Nanobody design against a Geminicoccus BON domain-containing protein

The site on this BON domain-containing protein from Geminicoccus posed a problem of mixed chemistry. Its mostly helical surface combined alanine, valine and glycine, which offer little side chain to grip, with polar and positively charged residues that are costly to bury without a partner. All structures and binding effects described here were computed, not measured.

Target sequence: MSDEDRIRDEIASRMARSLDADAPQVQIDVVGDQVTLAGTVVSAKLRAQAEAVATGTPGVKFVVNNLRVAQEGTTGATG

Starting nanobody: QVQLQESGGGLVQPGGSLRLSCAASGFIDSILFERWYRQAPGEEREFVAFINVFDGYTNYADSVKGRFTISRDNGKNTLYLQMNSLKPEDTAVYFCVANDEDGEESWGQGTQVTVSS

Numbering ran sequentially along each chain, not by an antibody scheme. In the binder's CDR1, Leu32 lay against target Ala48, and Phe33 against Ala52 and Thr55. In CDR2, Phe50 covered target Thr55 and Gly56, Phe54 met Gln49, and Tyr57 met Arg14, while Asn59 hydrogen-bonded to the Gly56 backbone and touched Pro58. This design was the first lead, and all mutations were made in the binder.

The variant with Phe33Leu and Tyr57Asn was predicted to bind more loosely than the current lead. It removed the rings that had contacted target Ala52, Thr55 and Arg14, and it could not be placed reliably on the target. Either mutation could have been responsible.

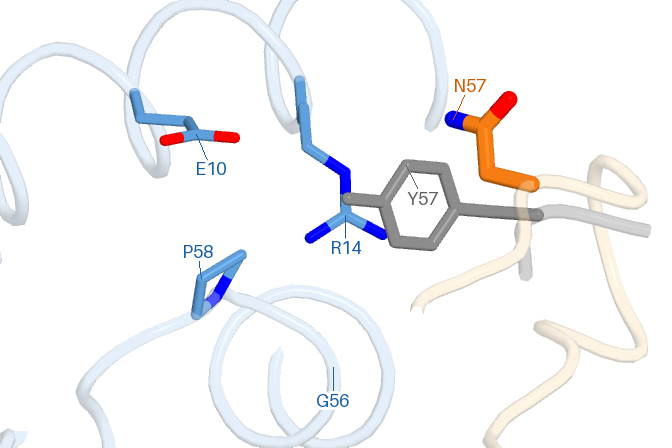
Tyr57Asn, overlaid on the earlier pose near target Glu10, Arg14, Gly56 and Pro58, with the old side chain gray, the new one orange and target residues blue. These views use one predicted model apiece and draw its polar contacts as dashes; the text goes by what most predictions agree on, which may be fewer bonds.

With Arg35Gly present, the binder's hold was expected to loosen. This CDR1 arginine had only grazed target Thr55, yet without it no dependable pose emerged. So faint a contact did not explain the loss, though glycine may have unsettled the binder's own structure.

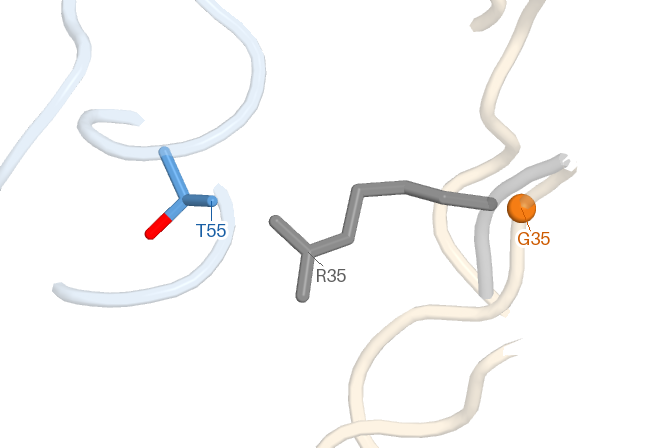
Arg35Gly, overlaid on the earlier pose beside target Thr55.

Carrying Asp55Ser, the binder was predicted to engage the target less readily. The CDR2 aspartate had been just within reach of target Ser18, and the serine variant had no trustworthy pose. The carboxylate may have mattered more than that light contact implied.

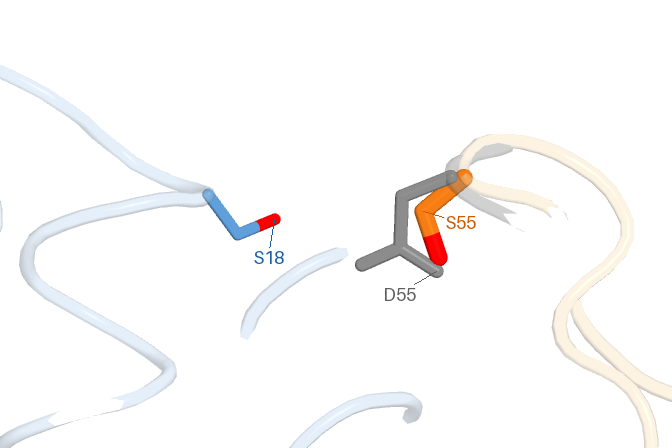
Asp55Ser, overlaid on the earlier pose beside target Ser18.

The model suggested that Asp29Glu, Asn52Leu and Phe54Trp together left affinity far higher than before. Binder Trp54 spread across target Ser18, Gln49, Ala52 and Val53 and hydrogen-bonded to Ser18, including its backbone. Leu52 settled against target Ala52, which asparagine had only brushed, while position 29 made no lasting contact with either side chain. Elsewhere, binder Leu32 reached Gln49, Asp55 hydrogen-bonded to Ser18, and Glu101 in CDR3 met Lys45. A broad indole with a hydrogen-bond donor plausibly suited this partly polar patch, although no mutation was tested alone. All three were carried forward.

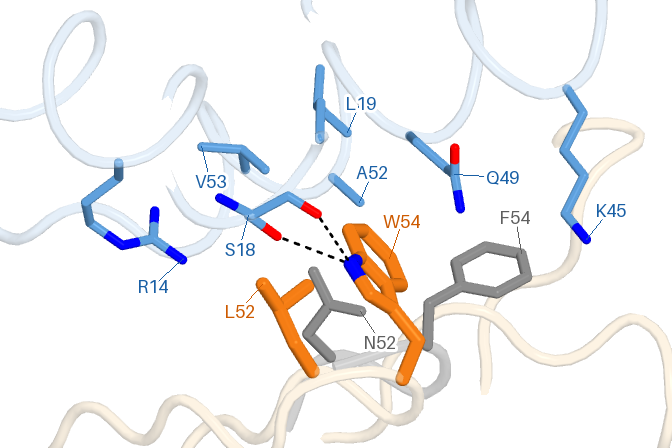
Phe54Trp and Asn52Leu among target Arg14, Ser18, Leu19, Lys45, Gln49, Ala52 and Val53.

The Thr58Ser variant was computed to bind about as well as the current lead. Neither side chain at this CDR2 position kept in contact with the target, so the lost methyl group probably mattered little. The lead was unchanged.

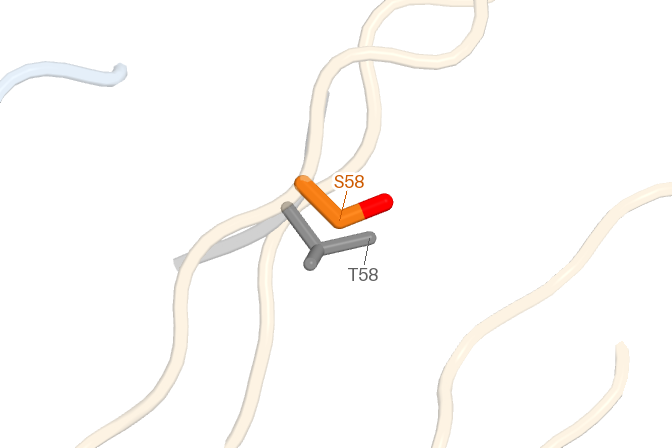
Thr58Ser, with no target residue close enough to draw.

Once Asn59Asp was present, the predicted hold loosened sharply. The asparagine had hydrogen-bonded to the backbone of target Gly56 and rested on Pro58, whereas the aspartate variant found no convincing pose. Aspartate has nearly the same shape but adds charge and lacks a side-chain donor, a likely mismatch for a backbone carbonyl.

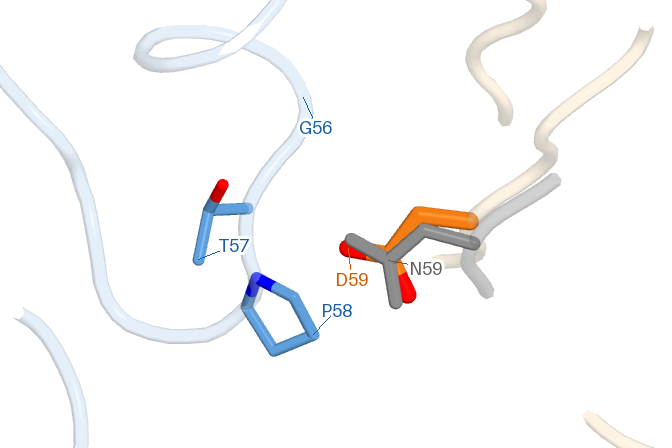
Asn59Asp beside target Gly56, Thr57 and Pro58.

With Trp54Ile and Asp55Tyr, the binder was expected to bind far less readily. Both residues that had hydrogen-bonded to target Ser18 were replaced, and the complex could no longer be modelled with confidence. Isoleucine probably could not span the patch the indole had covered, but the tyrosine may also have contributed.

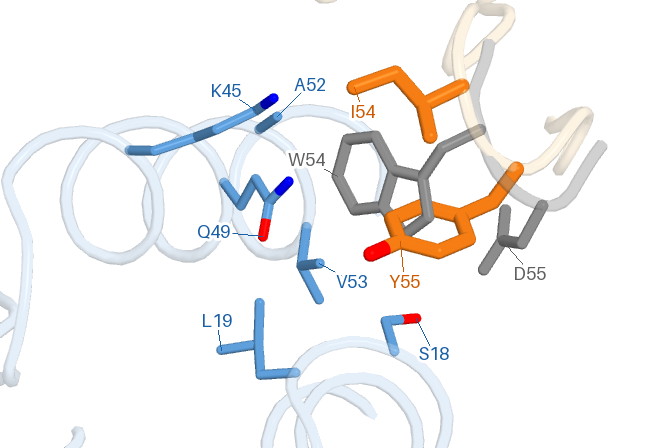
Trp54Ile and Asp55Tyr near target Ser18, Leu19, Lys45, Gln49, Ala52 and Val53.

Modelling put affinity much lower after Asn59Trp. The tryptophan lay against target Gly56 and Pro58, but the hydrogen bond to the Gly56 backbone was gone. Extra surface apparently could not substitute for a compact, well-placed donor.

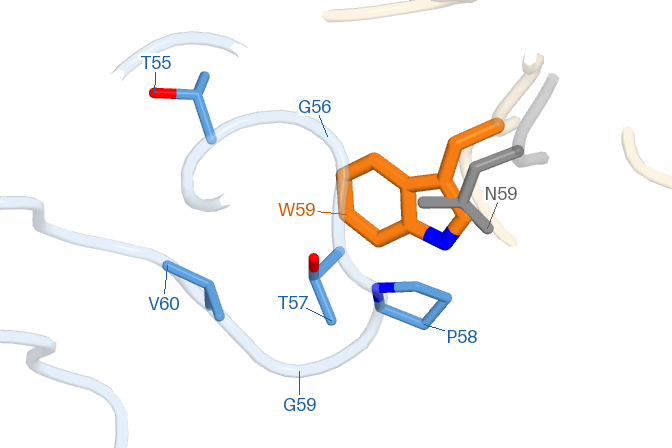
Asn59Trp beside the target stretch from Thr55 to Val60.

The Asp55Gly variant was predicted to be a much looser binder than the current lead. Glycine removed the side chain that had hydrogen-bonded to target Ser18, and no reliable pose remained. Together with the earlier serine result, this suggested a need for aspartate's reach or charge.

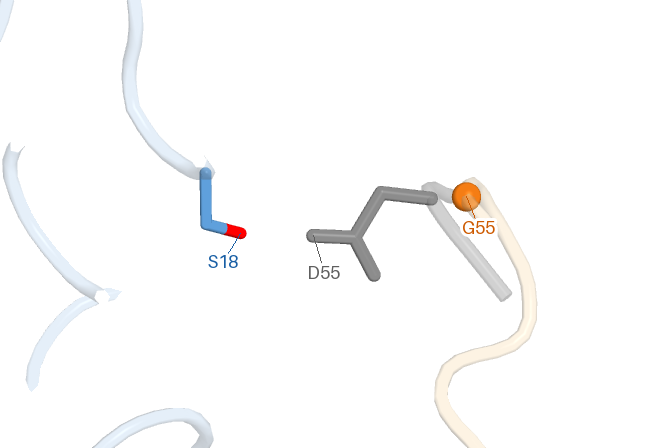
Asp55Gly, overlaid on the earlier pose next to target Ser18.

With Tyr57Ser in place, the modelled hold tightened. The ring's contact with target Arg14 disappeared, and the serine only skimmed Ser18. However, binder Thr58 gained a backbone hydrogen bond to Arg14, Asp55 nestled against Ser18, and Asn59 against Gly56. The smaller residue may have let CDR2 sit closer, and this variant became the lead.

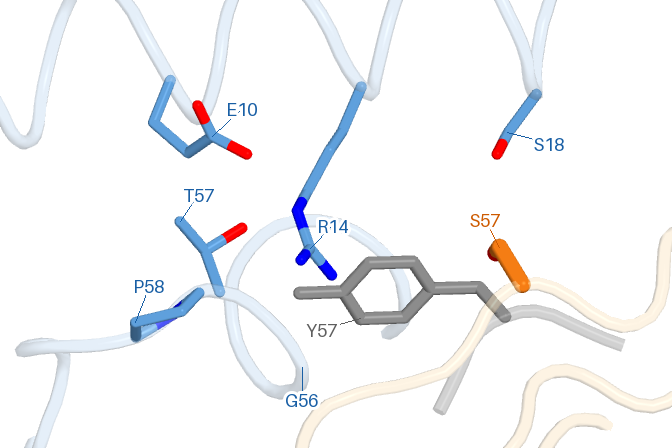
Tyr57Ser among target Glu10, Arg14, Ser18, Gly56, Thr57 and Pro58.

Given Thr58Ser and Asn59Ser, the binder was predicted to bind more readily. Binder Ser58 kept the backbone hydrogen bond to target Arg14. Ser59 kept the bond to the Gly56 backbone and the contact with Pro58, although it no longer lay as fully against Gly56. No new contact explained the gain. Thr58Ser had been neutral alone, which hinted at Ser59, but that test preceded the Arg14 bond. Both mutations were retained.

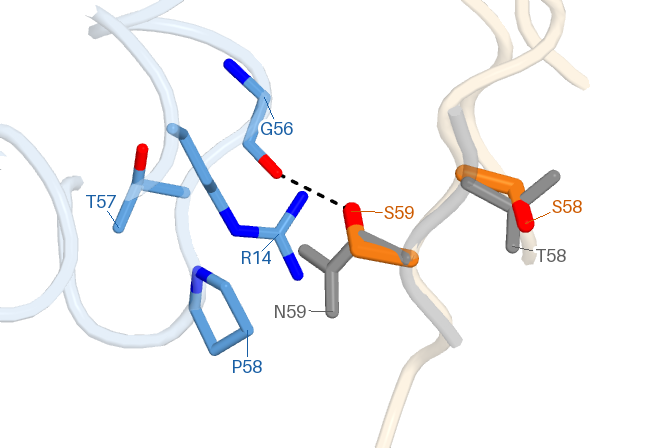
Asn59Ser and Thr58Ser near target Arg14, Gly56, Thr57 and Pro58.

The model indicated that Phe33Tyr, Phe50Leu and Ser57Gly left affinity far lower. Binder Tyr33 touched target Thr55 as well as Ala52, Leu50 still met Thr55 and Gly56, and Gly57 lost serine's light contact with Ser18. Nearby, binder Ser58 lost its bond to Arg14 and Ser59 left Pro58. The seating of CDR2 seemed disturbed, though the cause could not be assigned to one mutation.

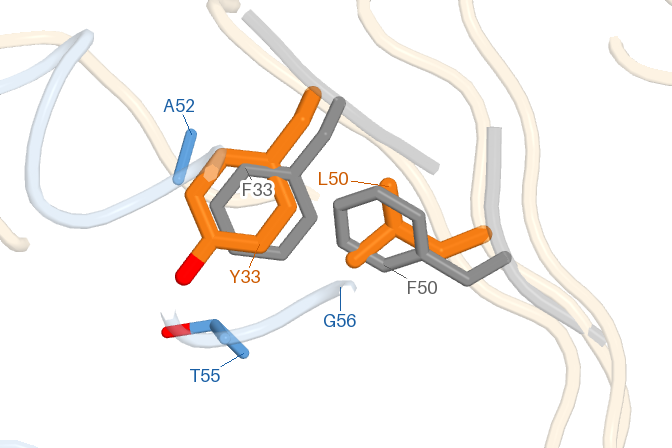
Phe50Leu and Phe33Tyr beside target Ala52, Thr55 and Gly56.

The Phe50Tyr variant was computed to bind more loosely than the current lead. Tyrosine gained a hydrogen bond to the backbone of target Ala52 and stayed on Gly56, but gave up Thr55. The new bond probably did not repay the lost packing and the cost of burying a hydroxyl.

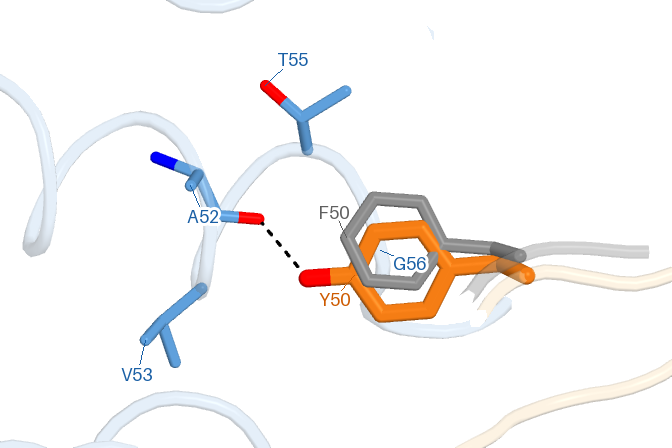
Phe50Tyr beside target Ala52, Val53, Thr55 and Gly56.

When Leu52Asn and Trp54Asp were present, the hold was expected to weaken greatly. Two hydrophobic side chains that had covered target Ala52 and its surroundings became small and polar, and no credible pose was found. Asparagine and aspartate were probably poor partners for Ala52 and Val53, although their effects were not separated.

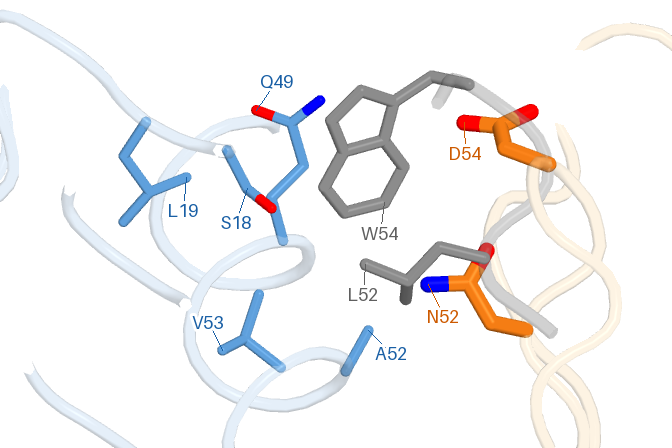
Trp54Asp and Leu52Asn near target Ser18, Leu19, Gln49, Ala52 and Val53.

Bearing Trp54Tyr and Asp55Leu, the binder was predicted to attach much less readily. The pair that had gripped target Ser18 was replaced, and the binder's placement became uncertain. Keeping an aromatic ring at position 54 was not enough here, but losing the aspartate could alone have accounted for that.

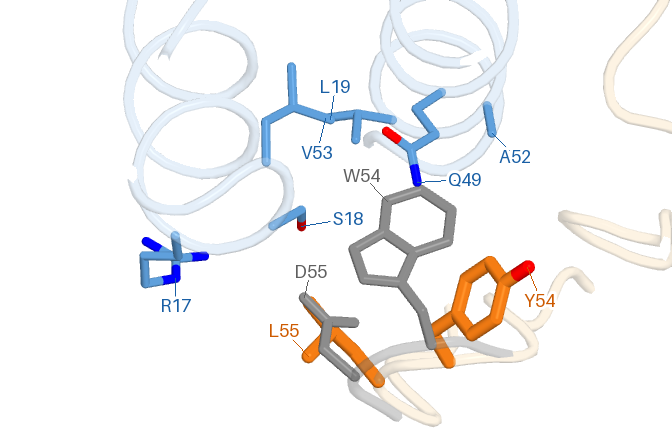
Trp54Tyr and Asp55Leu near target Arg17, Ser18, Leu19, Gln49, Ala52 and Val53.

According to the model, Leu52Ile lowered affinity. The side chain's contact moved from target Ala52 to Val53. Because the two residues are isomers, the difference likely lay in shape, with isoleucine's branch near the backbone fitting less well.

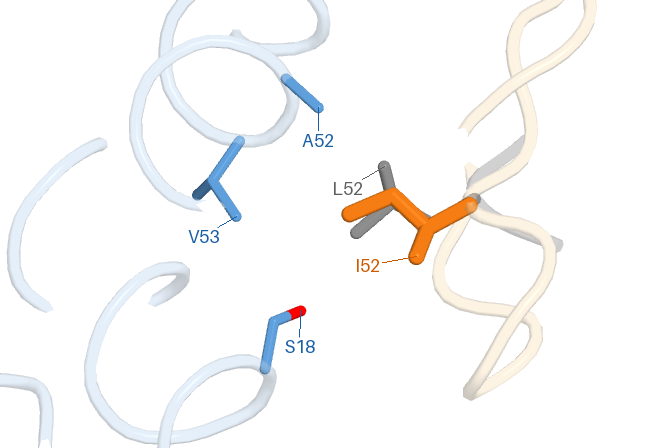
Leu52Ile beside target Ser18, Ala52 and Val53.

The variant with Leu32Ile, Phe50Glu and Ser58Asn was predicted to be looser than the current lead. The pose shifted, taking binder Ile32 from target Ala48 and Gln49 to Lys45. Glu50 touched Ala52 and hydrogen-bonded to the Gly56 backbone, while Asn58 lost the Arg14 bond. Binder Phe33 gained Ala48, and Arg35 met and hydrogen-bonded to Thr55, but Leu52 left Ala52 and Trp54 left Ser18 and Val53 uncovered. The new contacts apparently did not make up for those lost at the centre.

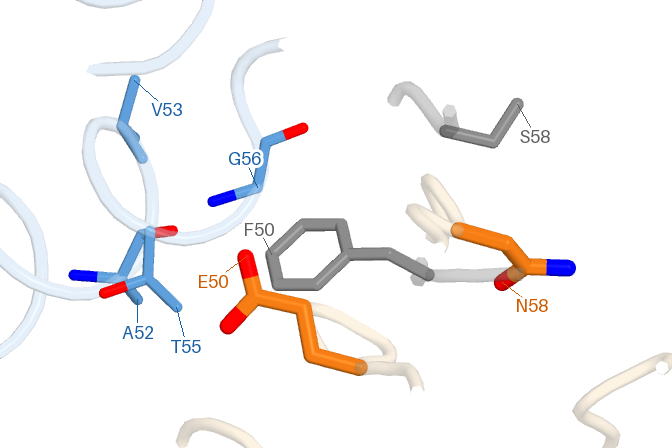
Phe50Glu and Ser58Asn with target Ala52, Val53, Thr55 and Gly56.

The best design overall carried Asp29Glu, Asn52Leu, Phe54Trp, Tyr57Ser, Thr58Ser and Asn59Ser. It was predicted to bind far better than the starting nanobody, with a confidently modelled interface that included a salt bridge from binder Glu101 to target Lys45.

Final nanobody: QVQLQESGGGLVQPGGSLRLSCAASGFIESILFERWYRQAPGEEREFVAFILVWDGSSSYADSVKGRFTISRDNGKNTLYLQMNSLKPEDTAVYFCVANDEDGEESWGQGTQVTVSS

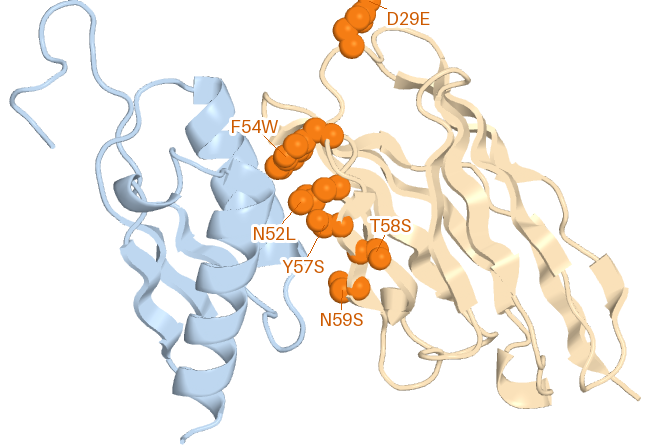
The final complex, with the target pale blue, the binder pale orange and side chains that differ from the start as orange spheres.

The predictions favored an interface carried mainly by CDR2. Its hydrophobic centre was binder Trp54 across target Ser18, Gln49, Ala52 and Val53, Leu52 on Ala52, and Phe50 over Thr55 and Gly56. Around it they favored Asp55 bonding to target Ser18, a small serine at 57, a backbone at 58 able to reach Arg14, and a compact neutral donor at 59 for the Gly56 backbone. Binder Leu32, Phe33 and Glu101 supported the edge, although their individual worth was not isolated, and Arg35 was best kept. The predictions disfavored charge or bulk at 59, a polar group at 50, isoleucine at 52, and every tested variant that replaced Trp54 or Asp55.